Fitting a nanobody to a universal stress protein

How can a binder hold on to a surface where acidic and basic side chains lie among polar groups and hydrophobic patches? It has to satisfy charges and hydrogen bonds while fitting around helices, a strand and a loop. That is the problem posed by this site on a putative universal stress response protein from Megalodesulfovibrio gigas. Every structure and binding outcome here is computed, and none has been measured.

Target: MKLLVAHDGSPQAGKALDMAATLAKNLQAEITVVTVTPDLTYPLDELPPELAQRLNDTVAGETQALLRAVAKQMEEAGHTVKTVSRTGRPADGIIAVAKEIGADMILVGSTGKQGASRLLLGSVSGSVAQHAPVSVLVVR

Starting nanobody: QVQLVESGGGLVQVGGSLRLSCVVSGSDFENARIGWYRQAPGKRREMVADIYLNDSTNYAGSVKGRFTISRDNAKKTSYLQMNNVKPEDTGVYYCRLNNYGSYWGQGTQVTVSS

Co-folded model of the target and the binder:
């Protein structure tokens, strides 16, 4: 069984990861954590190329640090996780990775990084739940 | 320090074949999505082919059935096999690596002549 956890660094993503750890222990499931961030290099005509590259490198560094921290935290808790990073539209990227790895379920937090002002379901979580070809668990 | 180096471009006759290569260094290759894009003069850069983590593929309609994308994780290399080329395939071909960021090579020119 393969679980995909969407993670954007928010506390709600942390709850989704905790739920995935619980499910993986009970179901002998594999965990993959995915992060999707904006693509700052395509289409190329919206920013000067040197600025686009510098911003891309900054975001890439931050994303790599996030996923290393997540992987380390999970290993300290007794779980080995795979990590995948993509640039693009978050919901589309999450769904695409789910297809790539053959995920049986996607876990998302109910809200994301911008989250406290949203009452019930974030736009990424809602779009994933609506469009994913597999079961989606929205974790509160 | 991510580098993508395309090679294999050149002049090819209509109906001919050409194989492009993209060697990647300085980044995680095997967990990345790899794509080939092309840009004809005066046009936007467009997707040609993607290869995903599970080696499944996606192609632009204009090249489906004629082009094949592949990857070799041990060599950190992606290939684009171009068969039955047409004049509209002329352009600069770019390799793209998509993981923590999005990274592009400098491109290799393909020119299809009649």
């Amino acid at each position: 069984m393969k679980l995909l956890v969407a993670h954007d660094g928010s506390p709600q993503a942390g709850k989704a990861l905790d739920m995935a750890a619980t499910l993986a222990k009970n179901l002998q499931a594999e965990i993959t954590v995915v992060t999707v961030t904006p693509d700052l290099t395509y289409p190329l005509d919206e920013l000067p190329p040197e600025l686009a590259q510098r911003l891309n490198d900054t975001v890439a560094g931050e994303t790599q640090a996030l996923l290393r921290a997540v992987a380390k935290q999970m290993e300290e808790a007794g779980h080995t996780v795979k990590t995948v990073s993509r640039t693009g539209r978050p919901a589309d990227g999450i769904i695409a990775v789910a297809k790539e790895i053959g995920a049986d379920m996607i876990l998302v937090g109910s809200t994301g990084k911008q989250g406290a002002s949203r009452l019930l379901l974030g736009s990424v979580s809602g779009s994933v739940a609506q469009h994913a070809p597999v079961s989606v668990l929205v974790v509160r | 320090q991510v580098q993508l180096v395309e090679s294999g471009g050149g002049l090819v006759q209509v109906g001919g074949s050409l194989r492009l290569s993209c060697v990647v260094s300085g980044s995680d290759f095997e967990n990345a999505r790899i794509g080939w894009y092309r840009q004809a003069p005066g046009k936007r850069r467009e997707m040609v082919a993607d290869i995903y983590l599970n080696d499944s593929t996606n192609y632009a309609g204009s090249v489906k059935g004629r082009f094949t994308i592949s990857r070799d994780n041990a060599k950190k290399t992606s290939y684009l096999q171009m068969n039955n080329v047409k004049p509209e395939d002329t352009g600069v071909y770019y390799c793209r690596l998509n993981n923590y960021g999005s990274y592009w090579g400098q491109g290799t020119q393909v020119t299809v002549s009649s």

Residues are numbered sequentially along each chain, without an antibody numbering scheme. In the starting model, the binder's CDR1 and CDR2 meet the target's R86 and helical E100. CDR3 runs along target strand residues S85 to T87 and reaches a helix, while the framework meets the target's loop at T41 and Y42. Each candidate makes one replacement in the binder and is compared with the working design, the best so far.

Does Y103->R make this nanobody a better binder? No, it is predicted to be a much worse one. Y103, in CDR3, only grazes the target's helical Q53, N56, D57 and A60. Arginine might seem a good partner for D57, but the candidate has no reliable docked position. Such light contacts do not explain so large a loss. Tyrosine stays.

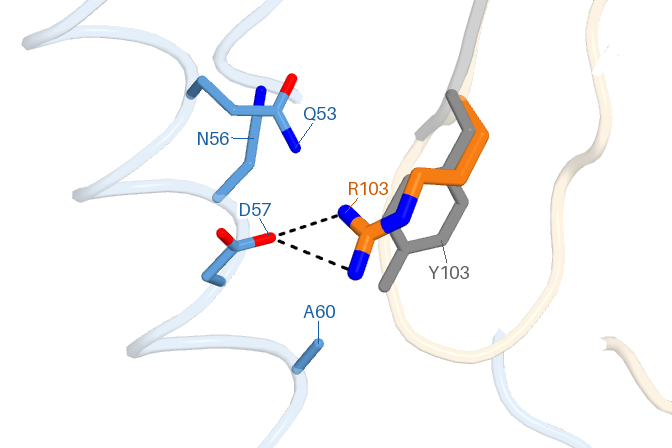
Y103->R beside target Q53, N56, D57 and A60, with the old side chain gray, the new one orange and target residues blue, as in all close-ups. These views use one predicted model apiece and draw its polar contacts as dashes; the description keeps to bonds found in a majority of the models.

After Y52->G, how well does the nanobody bind? Probably better than before. The CDR2 tyrosine rests against target E100, which glycine hardly reaches. The binder's N54 also stops packing there, but its L53 gains target V84, its R96 hydrogen-bonds to target T87, and its Y100 forms a backbone hydrogen bond with target S85. Removing the ring may let neighboring residues settle closer. G52 joins the working design.

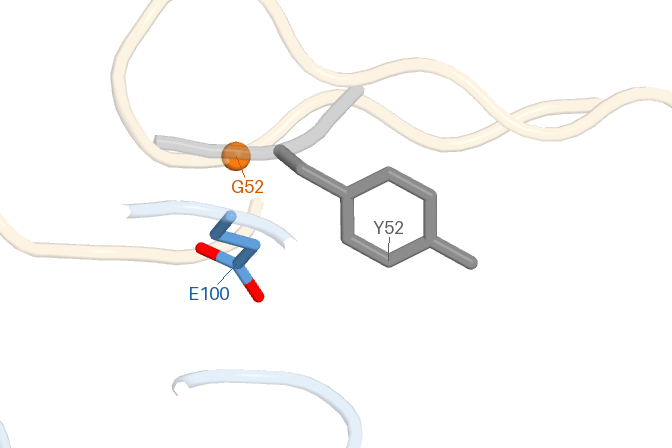
Y52->G beside target E100.

If Y103->H were made, would binding suffer? Yes, it is predicted to suffer badly. Tyrosine brushes target N56, D57 and A60, and with histidine the model finds no convincing placement. A smaller, more polar aromatic ring is evidently no substitute, so Y103 remains.

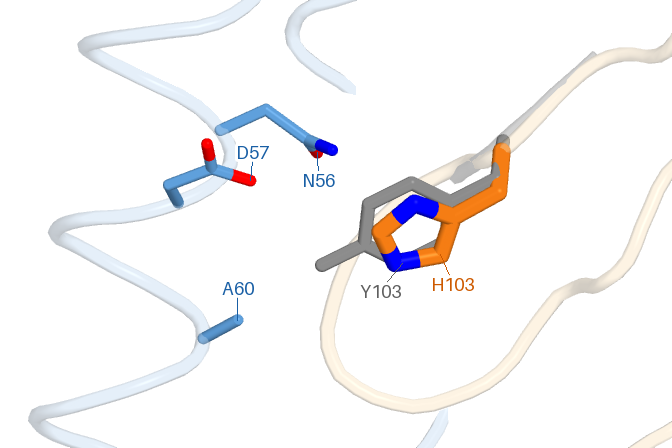
Y103->H, overlaid on the earlier design's pose, with target N56, D57 and A60.

Is the R33->W candidate worse at binding than the working design? Yes, far worse in the prediction. R33, in CDR1, lies against target R86 and forms a salt bridge with target E100. Tryptophan offers a broad surface but no charge, and the docking becomes uncertain. Losing the ion pair is a plausible cause, and the replacement is dropped.

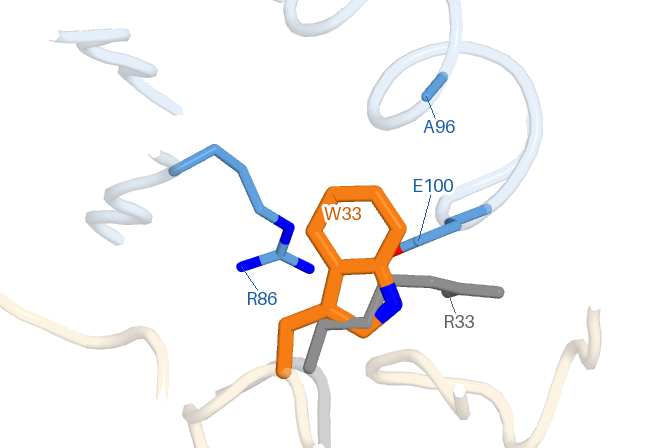
R33->W with target R86, A96 and E100.

Does predicted binding go up, down or stay flat after R33->A? Down, sharply. Alanine still touches target R86, but the salt bridge to E100 is gone, and the binder's S102 and W104 lose hydrogen bonds to target T41. Since a small residue fares badly too, tryptophan's bulk is unlikely to be the whole explanation. Arginine is kept.

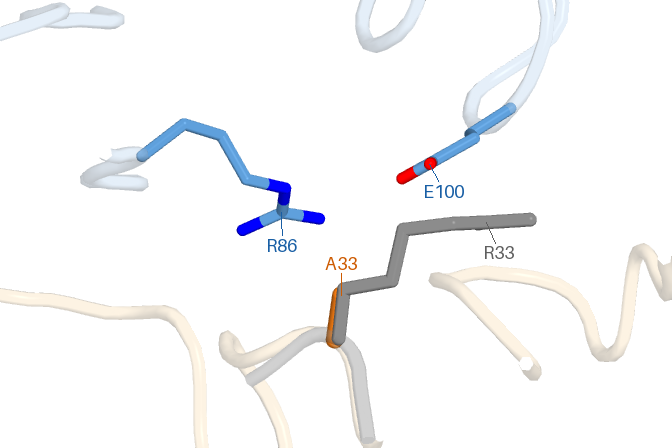
R33->A with target R86 and E100.

Does N98->P improve the binder? No, the model makes it much worse. N98, in CDR3, nestles against target R86 and T87 and hydrogen-bonds to both the side chain and backbone of T87. With proline, no dependable pose emerges. It lacks a polar side chain and a backbone NH, and it constrains the loop, all of which may suit this strand poorly. It is not adopted.

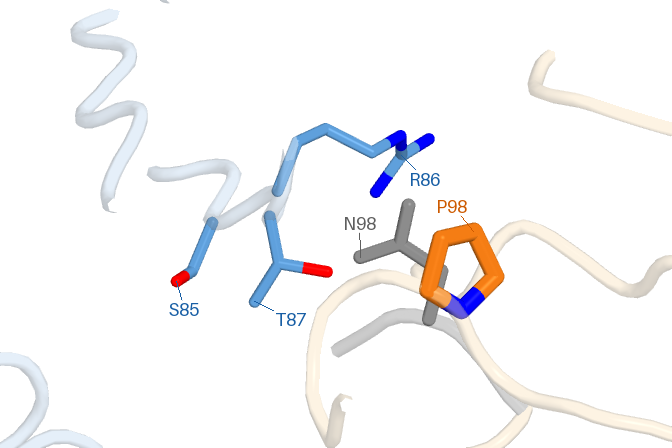
N98->P, overlaid on the earlier design's pose, with target S85, R86 and T87.

How well does the nanobody bind after N98->D? Probably better than before. Aspartate is close to asparagine in shape, preserves its packing and both hydrogen bonds to target T87, and adds a backbone hydrogen bond to target R86. Its negative charge may also be welcome near that arginine, although no salt bridge appears. D98 is carried forward alongside G52.

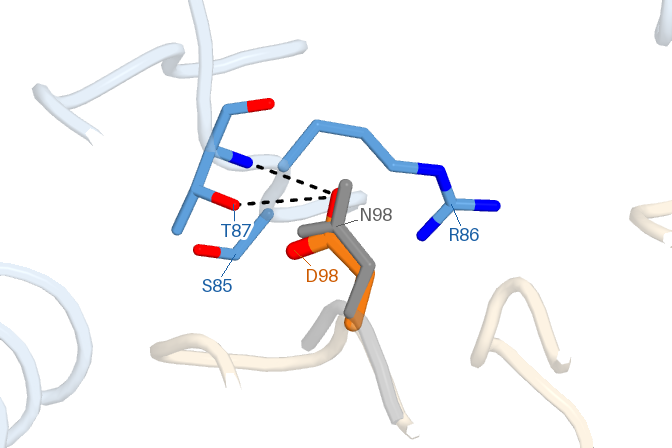
N98->D with target S85, R86 and T87.

Would R33->E hurt binding? Yes, a large loss is expected. Arginine's packing on target R86 and bridge to E100 give way to a complex that cannot be placed with confidence. Glutamate could in principle pair with R86, but it would also bring a negative charge toward E100, which seems the more important partner. R33 stays.

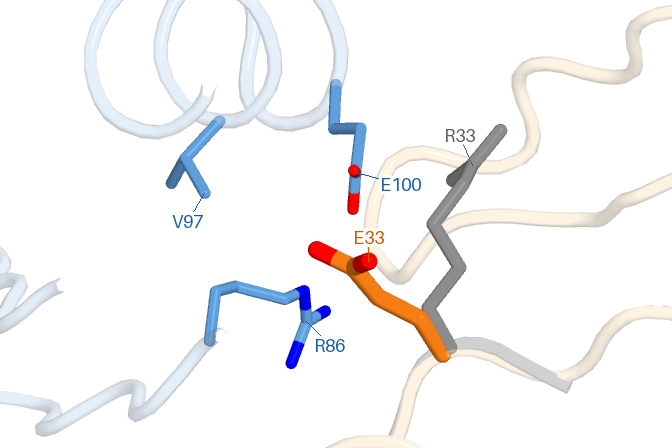
R33->E, overlaid on the earlier design's pose, with target R86, V97 and E100.

Is the N54->Y candidate a weaker binder than the working design? Yes, much weaker by prediction. In the working design, this CDR2 asparagine hydrogen-bonds to the backbone of target E100. Tyrosine leaves the pose in doubt, perhaps because a large ring cannot reproduce that short polar link. Asparagine is retained.

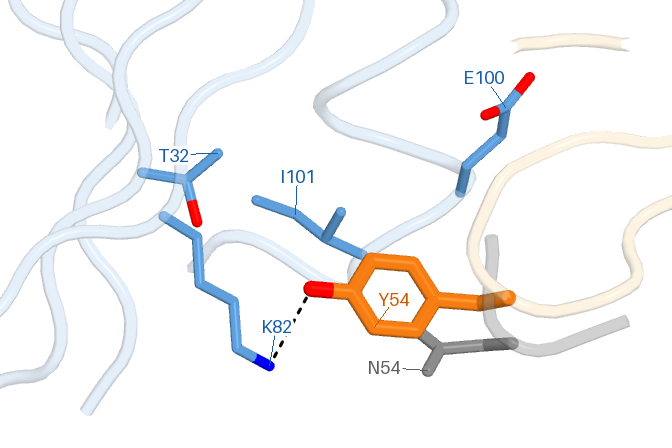
N54->Y with target T32, K82, E100 and I101.

Up, down or flat: what is expected of binding after D98->G? A long way down. Glycine gives up aspartate's hydrogen bonds and only skims target S85 to T87. The binder's S102 and Y103 pick up contacts with target T87 and N56, respectively, but its Y37 and R45 let go of target Y42, and its Y100 loses target L67. The side chain at 98 appears to help position the wider interface, and D98 stays.

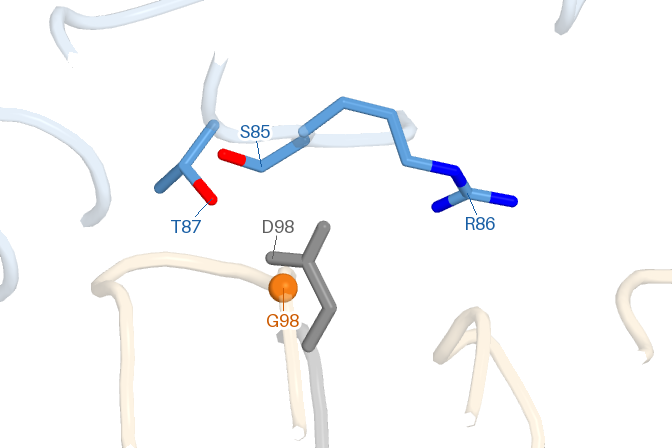
D98->G with target S85, R86 and T87.

Does R33->N give a better binder? No, the computed result is far worse. Where arginine lies against target R86 and pairs with E100, asparagine yields no trustworthy pose. It can form hydrogen bonds but is short and neutral, which suggests that polarity cannot replace reach and positive charge. The working design keeps R33.

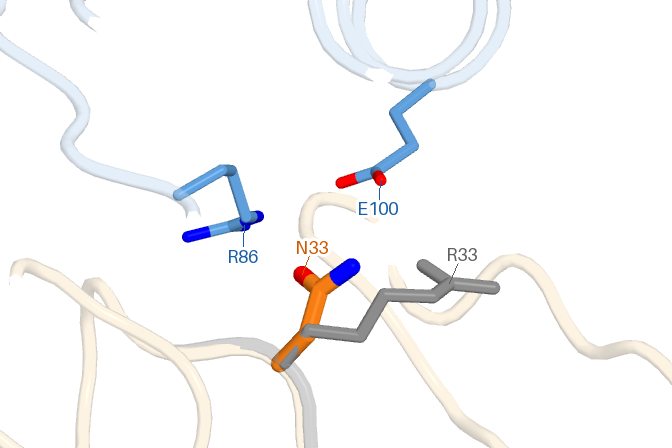
R33->N, overlaid on the earlier design's pose, with target R86 and E100.

After S56->Y, how well does the nanobody bind? Probably better than before. The CDR2 serine touches target E100, whereas tyrosine covers both K99 and E100 on that helix. The binder's L53 also gains target I101, and its R45 now packs against target Y42. A ring can lie along the hydrocarbon portions of charged side chains, which may account for the gain. Y56 joins G52 and D98.

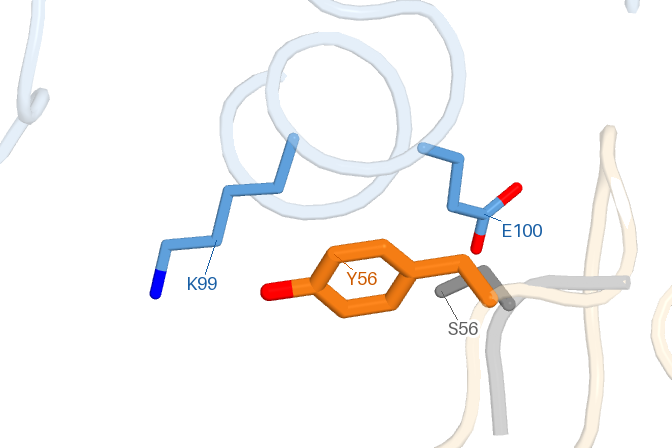
S56->Y with target K99 and E100.

If G52->F were made, would binding suffer? Yes, heavily, according to the model. Phenylalanine presses on target E100, which glycine scarcely touches, and the binder's R33 gains a hydrogen bond to the backbone of target T87. However, the binder's L53 loses target I101 and its Y56 loses target K99. Like the original tyrosine, this ring seems to obstruct its neighbors' fit, so glycine remains.

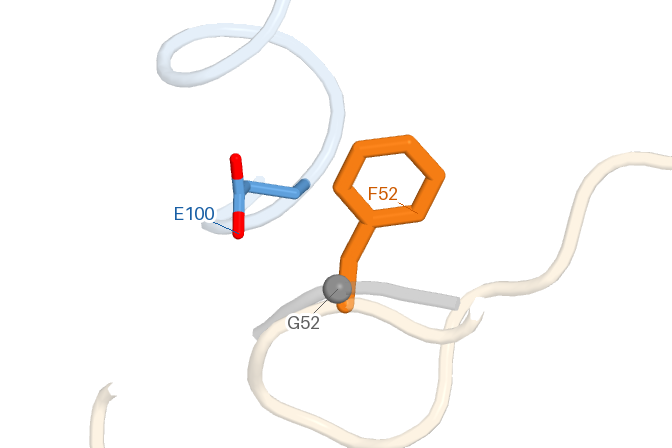
G52->F beside target E100.

Does the D98->R candidate bind less well than the working design? Yes, it is predicted to be worse. Of aspartate's contacts, arginine retains only the hydrogen bond to the backbone of target T87. The binder's N99 gains backbone hydrogen bonds with target S85 and R86, and its R33 adds packing on target E100, but its R45 and L53 lose packing on target Y42 and I101, respectively. A long, positive side chain probably sits poorly beside R86. Aspartate is kept.

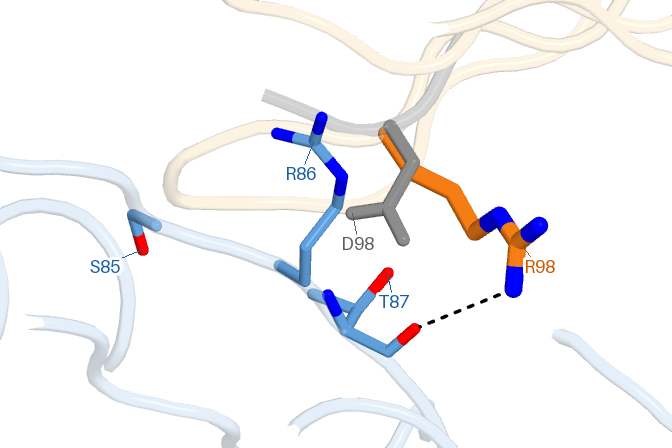
D98->R with target S85, R86 and T87.

Is predicted binding up, down or flat after Y103->G? Steeply down. Tyrosine's faint contacts with target Q53, N56, D57 and A60 give way to an uncertain pose, as with arginine and histidine. The contacts again offer no explanation, though tyrosine may support the shape of CDR3. It stays in place.

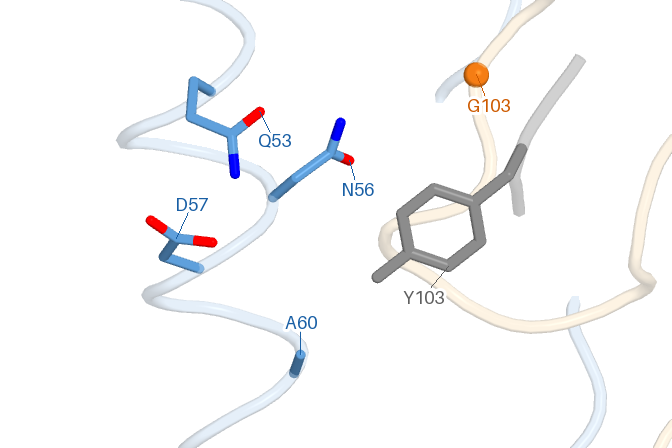
Y103->G with target Q53, N56, D57 and A60.

The best design overall combines Y52->G, N98->D and S56->Y. It is predicted to bind far better than the starting nanobody, and its interface is modelled with confidence.

Final nanobody: QVQLVESGGGLVQVGGSLRLSCVVSGSDFENARIGWYRQAPGKRREMVADIGLNDYTNYAGSVKGRFTISRDNAKKTSYLQMNNVKPEDTGVYYCRLDNYGSYWGQGTQVTVSS

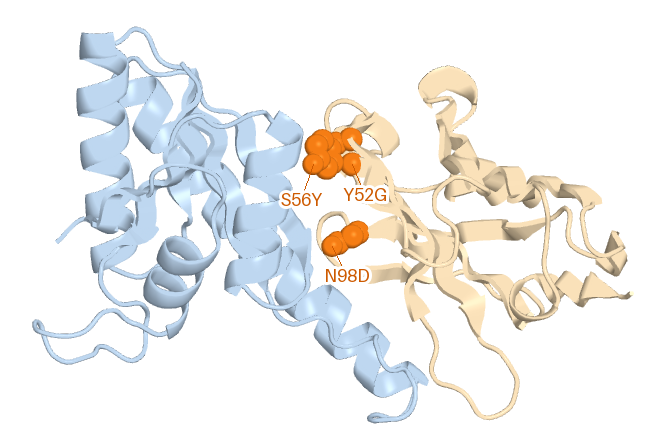
The whole final complex, with the target pale blue, the binder pale orange and the side chains that differ from the start as orange spheres.

For this target, the predictions favor a long, positive side chain at binder position 33 to pair with target E100, and a short hydrogen-bonding one at 98 to engage target R86 and T87, with aspartate ahead of asparagine. In CDR2, they favor glycine at 52, asparagine at 54 to reach the target's backbone, and tyrosine at 56 to cover target K99 and E100. They also favor keeping Y103, however little it touches.

Other binder residues support the modelled interface but are untested by replacement. L53 and Y100 supply hydrophobic packing, R96 pairs with target D39, S102 hydrogen-bonds to the target's loop, and R45 and W104 pack against target Y42 and L44.

The predictions disfavor aromatic rings at 52 and 54, neutral or acidic residues at 33, proline, glycine or arginine at 98, and arginine, histidine or glycine at 103. Added bulk appears to pay only where it leaves the neighboring contacts intact.